# Design review: an antibody Fv against a cupredoxin-like domain

The target is the EfeO-type cupredoxin-like domain-containing protein from Myxococcia, and the sequence shown may be one domain of it. The binder is an antibody Fv, a heavy and a light variable domain. Residues are numbered sequentially along each chain as shown, not by an antibody scheme.

Target sequence: MRTTNGSRTRARSALALVALIAAAVGCHGPMHGGHHGFTSDTGTIQVVTTEIGGKNVFIPSTIVVTSGHPVKLSIFNTTDVPHGFAIPALNVAEVLPAKAEHEIELPALEGHQVLQIKCHLHEKHRTATLVVLPAREGH

Starting design: VH: EVQLVESGGGLIQPGGSLRLSCAASGLTFNDYSMHWVRQAPGKGLEWVSVLKFTGNIYYADSVKGRFTISRNNSKNTLYLQMNSLRAEDTAIYYCARYKNADDVSWGQGTLVTVSS VL: DIQMTQSPSSVSASVGDRVTITCRASQGVLSFVAWYQQKPGKAPQLLIYAAAYLASGVPPRFSGSGSGTDFTLTITSLQPEDFASYYCQQSLFNYPWTFGGGTKVEIK

A model of the two together, with the target as the first chain:
Amino acid sequence: MRTTNGSRTRARSALALVALIAAAVGCHGPMHGGHHGFTSDTGTIQVVTTEIGGKNVFIPSTIVVTSGHPVKLSIFNTTDVPHGFAIPALNVAEVLPAKAEHEIELPALEGHQVLQIKCHLHEKHRTATLVVLPAREGH
Amino acid sequence: EVQLVESGGGLIQPGGSLRLSCAASGLTFNDYSMHWVRQAPGKGLEWVSVLKFTGNIYYADSVKGRFTISRNNSKNTLYLQMNSLRAEDTAIYYCARYKNADDVSWGQGTLVTVSS
Amino acid sequence: DIQMTQSPSSVSASVGDRVTITCRASQGVLSFVAWYQQKPGKAPQLLIYAAAYLASGVPPRFSGSGSGTDFTLTITSLQPEDFASYYCQQSLFNYPWTFGGGTKVEIK
């Protein structure tokens, strides 16, 4: 890949790989040719909170988004009790009703962030991670 | 059913020490965060301390350096060691088991009176 | 520390009355507010968690609302067993957790 500045084009391998992964994940519709990934037709990221082997978990446990766009999440709670979806670094916390889908919109975020997702209602609920990658460069 | 029973309260002079106990039945202690909350006579509730299920410990500023929370998991018992007691420490002391935001169990309390 | 200012400090009411109790946090606490009921000589019991969700076994005449700094507990038709003291509590991410000063609901 070529850039406008020659010195920066020669170090693009790590950044380009990270940017390609971010662009592949889901601030866009089904960009990977599959309609069955973690995103819906509208670019909404699909998350489940559930119990596996006696442990409460978020699936996927790592959510990757691209900076600069609002992010829509649809979170389905498969369990019989309310769960939380909290991102303390963003001052976000939502209650996920039992056996129900709950939609959340996050504002556009700055890139280069790794943020913890936790359940504020169950202290032993396993955490998940929100990774915010920089937006793909034009050109 | 979870049951919590506090004991060890009593009358003590200022500067004295007491150790409160909270015995639990119907739970495995080390899986849950345990709290002490107190209530002065005729007054509201005041959070005192937590021993989190991770082992982390936090105290209210009013008791830091004087009170020590601990537990013995084989005896299913929570403790509050209270040193350098003051008149303002006079209260009913409750232990509470925090399982989840919707599931908090309380003991019936033990009275501590600090008076000359 | 986050202060919880609860009002009124007492309410004199009759069976069947609607009672409203308010709680204001000194800083935003999102929805991390619980409401407790305490009868004389008894330990507190959880009524409401996460600002608006009823604890198990709590009758539907109790409701909670609010987010951020302003929270309300409402009893829509006061019953004889509801004469008690009520406390809000914040449990935001950090300690200390703090309680409101309490509201005593008394029979008129």

Everything here is computed, not measured: the structures are models, and each change in binding reflects how favorably a structure prediction model rates that mutant's interface.

In the starting model, the heavy chain covers the target loop from His120 to Lys124. Heavy Asp31 and Lys52 form salt bridges with target Lys124 and Glu123, and heavy Ser33 hydrogen-bonds to Glu123. Heavy Phe53 and Tyr98 lie against the same stretch, heavy Asn100 meets His122, and heavy Ala101 pairs backbone to backbone with Leu121. The light chain covers a more apolar surface: Leu30 touches target Asn91 and Ala93, Phe32 touches Ala93 and His120, Tyr53 rests on Val95, and Phe93 sits on Pro88.

## 1. Heavy A101V

This mutation adds bulk to a small residue in CDR-H3. The mutant ranks worse than the starting design, which remains the current lead. Heavy Ala101 lies against target Leu121 and shares a backbone hydrogen bond with it. With Val, the model no longer places the residue confidently. The larger side chain may crowd this close contact.

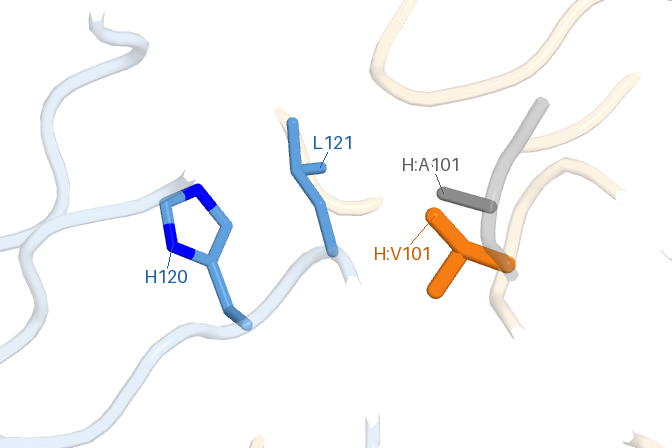
Close-up of heavy A101V near target His120 and Leu121, with the old side chain in gray, the new one in orange and the target's residues in blue. These views use one predicted model apiece and draw its polar contacts as dashes; only those that persist from model to model count as bonds in the text.

## 2. Light Y53N

Here a CDR-L2 aromatic gives way to a short, polar side chain. Predicted affinity is far lower, and the current lead stays. Light Tyr53 rests on target Val95, whereas Asn53 has no reliable modelled position. Asn probably offers too little apolar surface to replace the ring beside a valine.

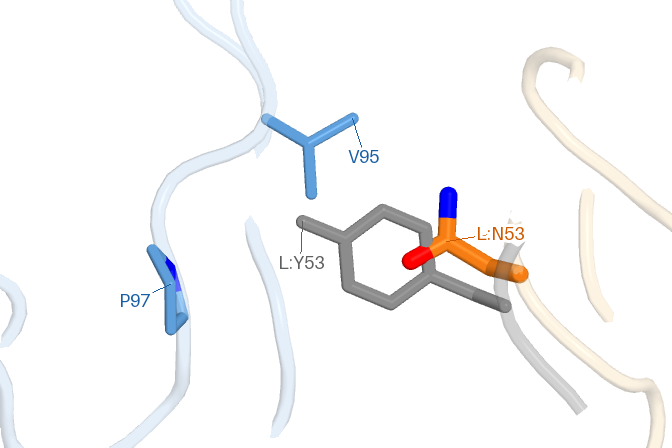
Close-up of light Y53N near target Val95 and Pro97.

## 3. Heavy S33Y with light L30R

One mutation puts a large ring in CDR-H1; the other puts a positive charge in CDR-L1. The pair is strongly disfavored by the calculation, so neither is carried forward. Heavy Ser33 hydrogen-bonds to target Glu123, and light Leu30 touches Asn91 and Ala93. Neither replacement is placed with confidence. Added bulk at heavy 33 and a charge near Ala93 are both plausible costs, but this mutant cannot separate them.

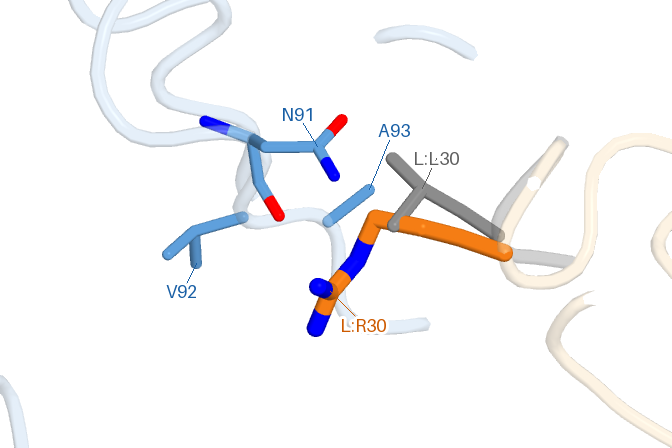
Close-up of light L30R, laid onto the earlier design's pose, near target Asn91, Val92 and Ala93.

## 4. Heavy N100M with light L30Y

This mutant combines a longer, apolar side chain in CDR-H3 with an aromatic one in CDR-L1. It ranks far worse, and the current lead is unchanged. Heavy Asn100 sits against target His122, while light Leu30 covers Asn91 and Ala93; the model is unsure where either new side chain goes. Both are larger than the originals, so crowding is a possible reason, though the blame cannot be assigned to one of them.

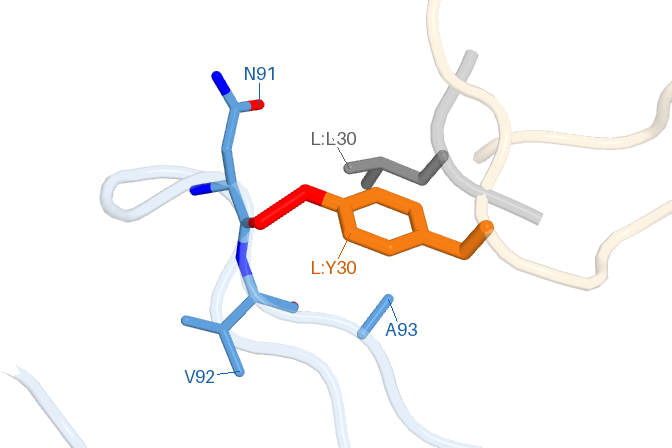
Close-up of light L30Y near target Asn91, Val92 and Ala93.

## 5. Light F93Y

This CDR-L3 mutation keeps the aromatic ring and adds a hydroxyl. Predicted affinity is essentially unchanged, and the current lead is kept. Light Phe93 rests on target Pro88, and so does Tyr93. The ring seems to be what matters in this contact, with the hydroxyl adding little.

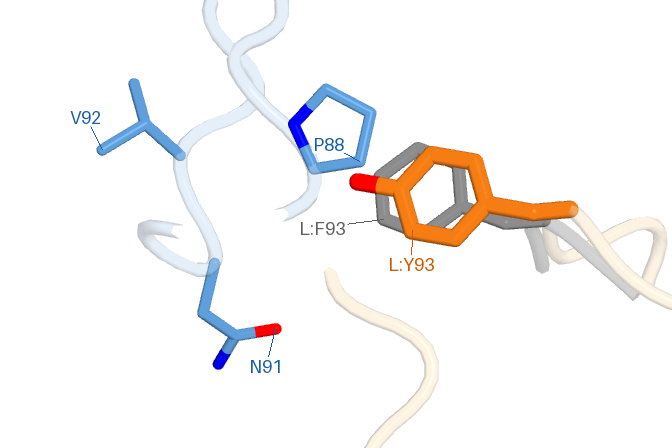
Close-up of light F93Y near target Pro88, Asn91 and Val92.

## 6. Heavy F53L with light L30I

Both mutations keep an apolar side chain: Leu replaces an aromatic in CDR-H2, and Ile replaces Leu in CDR-L1. The calculation disfavors the mutant, and the current lead stands. Heavy Phe53 lies across target Glu123 and Lys124, and light Leu30 touches Asn91 and Ala93. Confidence in both positions is lost. Losing the broad ring at heavy 53 may hurt, but the change at light 30 could contribute as well.

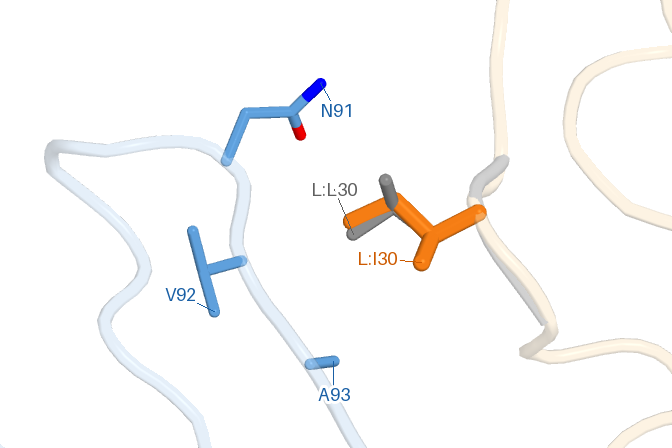
Close-up of light L30I, laid onto the earlier design's pose, near target Asn91, Val92 and Ala93.

## 7. Light Y53H

This time the CDR-L2 tyrosine becomes histidine, a smaller and more polar ring. Predicted affinity decreases sharply, so Tyr53 stays in the current lead. The tyrosine's contact with target Val95 is not confidently reproduced. As with Asn, the likely problem is a smaller, more polar side chain against an apolar residue.

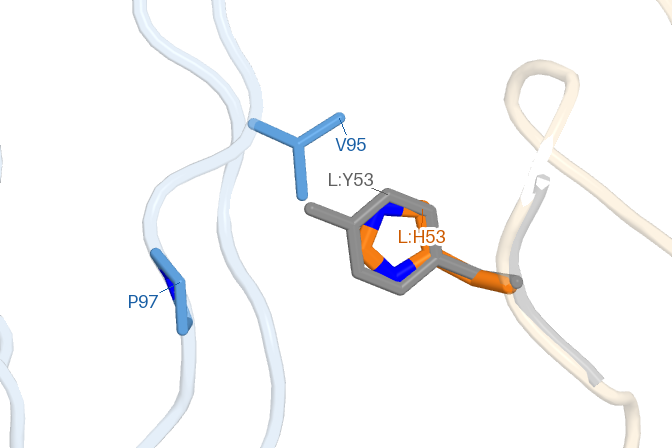
Close-up of light Y53H near target Val95 and Pro97.

## 8. Light Y95R

This mutation swaps an aromatic for a positive charge in CDR-L3. The mutant ranks about level with the current lead and is not carried forward. Light Tyr95 makes only marginal contact with target Glu123, and Arg95 makes no steady contact at all, despite its opposite charge. Elsewhere, light Phe93 moves from Pro88 to His120 and Glu123, light Phe32 leaves Ala93, and the salt bridge from heavy Asp31 to Lys124 disappears. These gains and losses may roughly cancel.

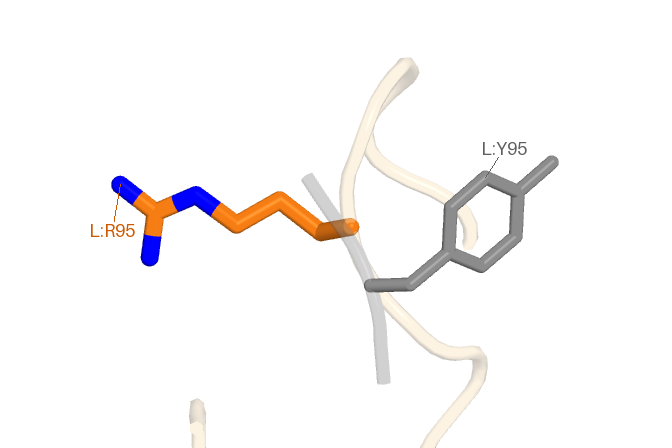
Close-up of light Y95R, with the old binder laid onto the new pose and no target residue near enough to be drawn.

## 9. Heavy T54N

This CDR-H2 mutation exchanges one small polar residue for another. It is favored by the calculation, and the mutant becomes the current lead. Neither heavy Thr54 nor Asn54 has a steady contact with the target, so the modelled contacts do not explain the gain.

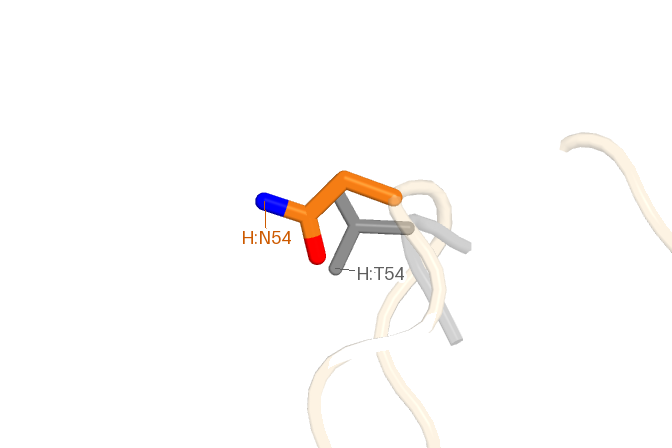
Close-up of heavy T54N, with no target residue near enough to be drawn.

## 10. Light Y53F

Made on the lead carrying T54N, this mutation removes only the hydroxyl of the CDR-L2 tyrosine. Predicted affinity is lower, and the current lead keeps Tyr53. Phe53 still rests on target Val95, so the visible contact survives. The hydroxyl presumably helps in some way, but the listed contacts do not show how.

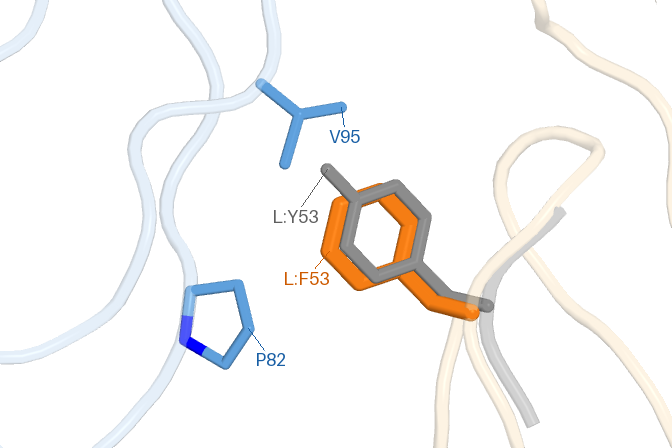
Close-up of light Y53F near target Pro82 and Val95.

## 11. Heavy K52L with light F93Y

The CDR-H2 mutation replaces a charged side chain with an apolar one, and the CDR-L3 mutation adds a hydroxyl. Together they rank far worse, leaving the current lead in place. Heavy Lys52 forms a salt bridge with target Glu123, which Leu cannot make. Light Phe93 touches Ala86 and Pro88 in this lead, but neither new side chain is confidently placed. F93Y alone is neutral in the starting design, so suspicion falls on K52L, without proof.

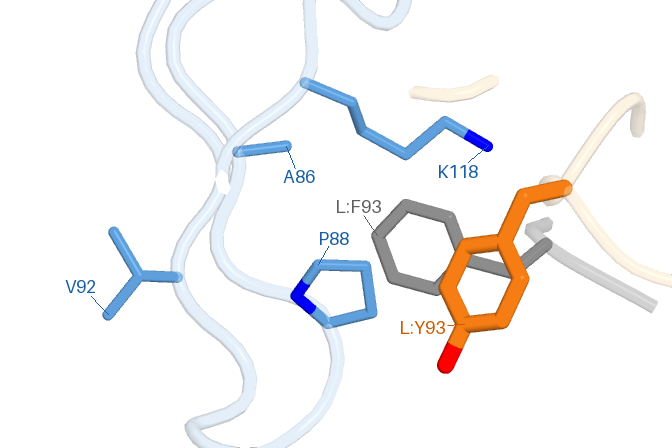
Close-up of light F93Y near target Ala86, Pro88, Val92 and Lys118.

## 12. Light L30H

This mutation puts a polar ring in CDR-L1. The mutant ranks better and becomes the current lead, now carrying T54N and L30H. Leu30 touches target Asn91 and Ala93; His30 also reaches Val92 and hydrogen-bonds to Asn91. Light Tyr49, a framework residue, gains contact with Pro82. Histidine probably suits this mixed patch because it can hydrogen-bond while its ring still covers apolar neighbors.

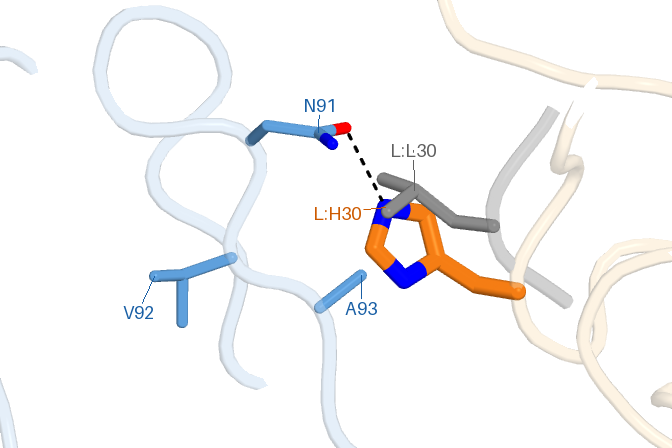
Close-up of light L30H near target Asn91, Val92 and Ala93.

## 13. Light Y53K with light Y95K

Two light-chain tyrosines, in CDR-L2 and CDR-L3, become lysines. The calculation strongly disfavors the mutant, and both tyrosines remain in the current lead. Tyr53 now rests on target Pro82 as well as Val95, while Tyr95 has only a slight contact with Glu123. Neither lysine has a dependable position. Y53K is the likelier culprit, since a charge fits poorly against Pro82 and Val95, but the mutations are not tested apart.

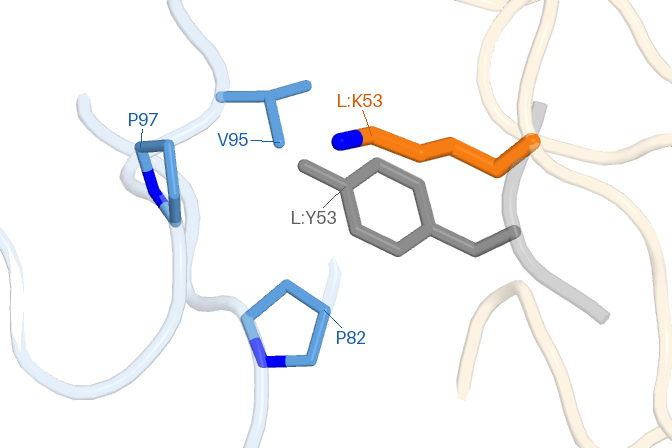
Close-up of light Y53K near target Pro82, Val95 and Pro97.

## 14. Heavy N100D with light F32S

One mutation introduces a negative charge in CDR-H3; the other trims an aromatic to a small polar residue in CDR-L1. Predicted affinity increases, and both mutations enter the current lead. Heavy Asp100 keeps the contact with target His122 and adds a hydrogen bond to the backbone of Glu123. Light Phe32 gives up its contact with Ala93, and Ser32 has only a faint one with His120. The new hydrogen bond is a plausible source of the gain, but the credit cannot be divided.

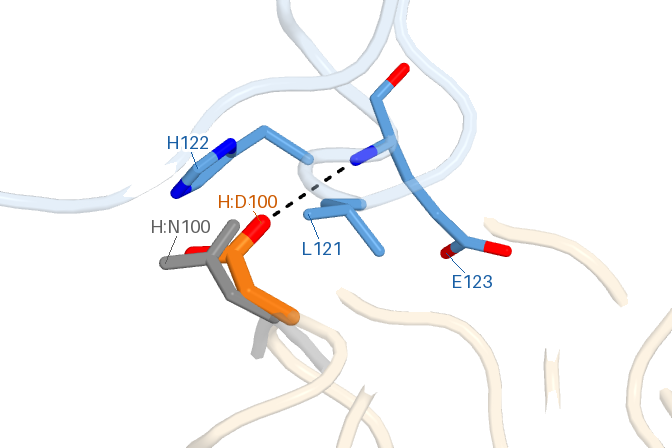
Close-up of heavy N100D near target Leu121, His122 and Glu123.

## 15. Heavy D31N

This CDR-H1 mutation removes a negative charge with little change in size. The mutant ranks about the same, and the current lead keeps Asp31. The residue's backbone hydrogen bond to target Lys124 persists, while the salt bridge is lost. That salt bridge therefore seems to add little to the prediction.

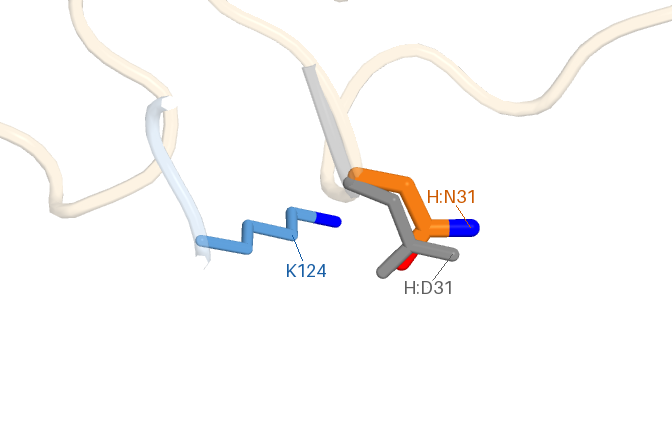
Close-up of heavy D31N near target Lys124.

## The final design

The best design overall carries heavy T54N and N100D with light L30H and F32S. Its predicted affinity is far higher than that of the starting design, and its interface is modelled with confidence.

Final design: VH: EVQLVESGGGLIQPGGSLRLSCAASGLTFNDYSMHWVRQAPGKGLEWVSVLKFNGNIYYADSVKGRFTISRNNSKNTLYLQMNSLRAEDTAIYYCARYKDADDVSWGQGTLVTVSS VL: DIQMTQSPSSVSASVGDRVTITCRASQGVHSSVAWYQQKPGKAPQLLIYAAAYLASGVPPRFSGSGSGTDFTLTITSLQPEDFASYYCQQSLFNYPWTFGGGTKVEIK

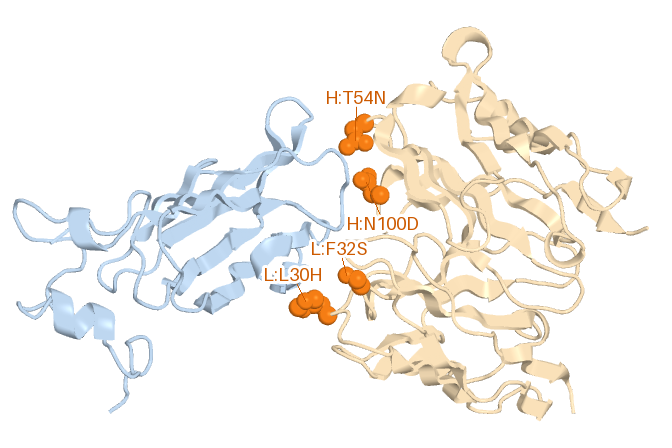
The whole final complex, with the target in pale blue, the binder in pale orange and the side chains that differ from the start shown as orange spheres.

## What this target wants from a binder

The predictions favor a heavy chain that meets the His120 to Lys124 loop with polar and charged groups, and a light chain that covers the apolar surface around Pro82, Pro88 and Val95.

The clearest lesson is at light 53. Tyrosine is preferred there: Phe ranks worse, and Asn and His far worse, as does Lys alongside a second mutation. Light 93 wants an aromatic ring; Phe and Tyr are equivalent in the starting design. At light 30, His is favored by itself, while Arg, Tyr and Ile fail only in combinations that leave their own effects uncertain.

On the heavy chain, position 101 is best kept small, since even Val is disfavored. Lys52 is worth keeping for its salt bridge with Glu123, and Phe53 and Ser33 for their contacts with the loop, though each was changed only in company. Asp100 is promising for its hydrogen bond to the Glu123 backbone, but it arrived together with light F32S. Asn54 helps for reasons the contacts do not show.

Heavy 31 tolerates loss of its charge, and light 95 tolerates Arg in the starting design. The main things to avoid are polar or charged replacements for light Tyr53 and added bulk at heavy Ala101.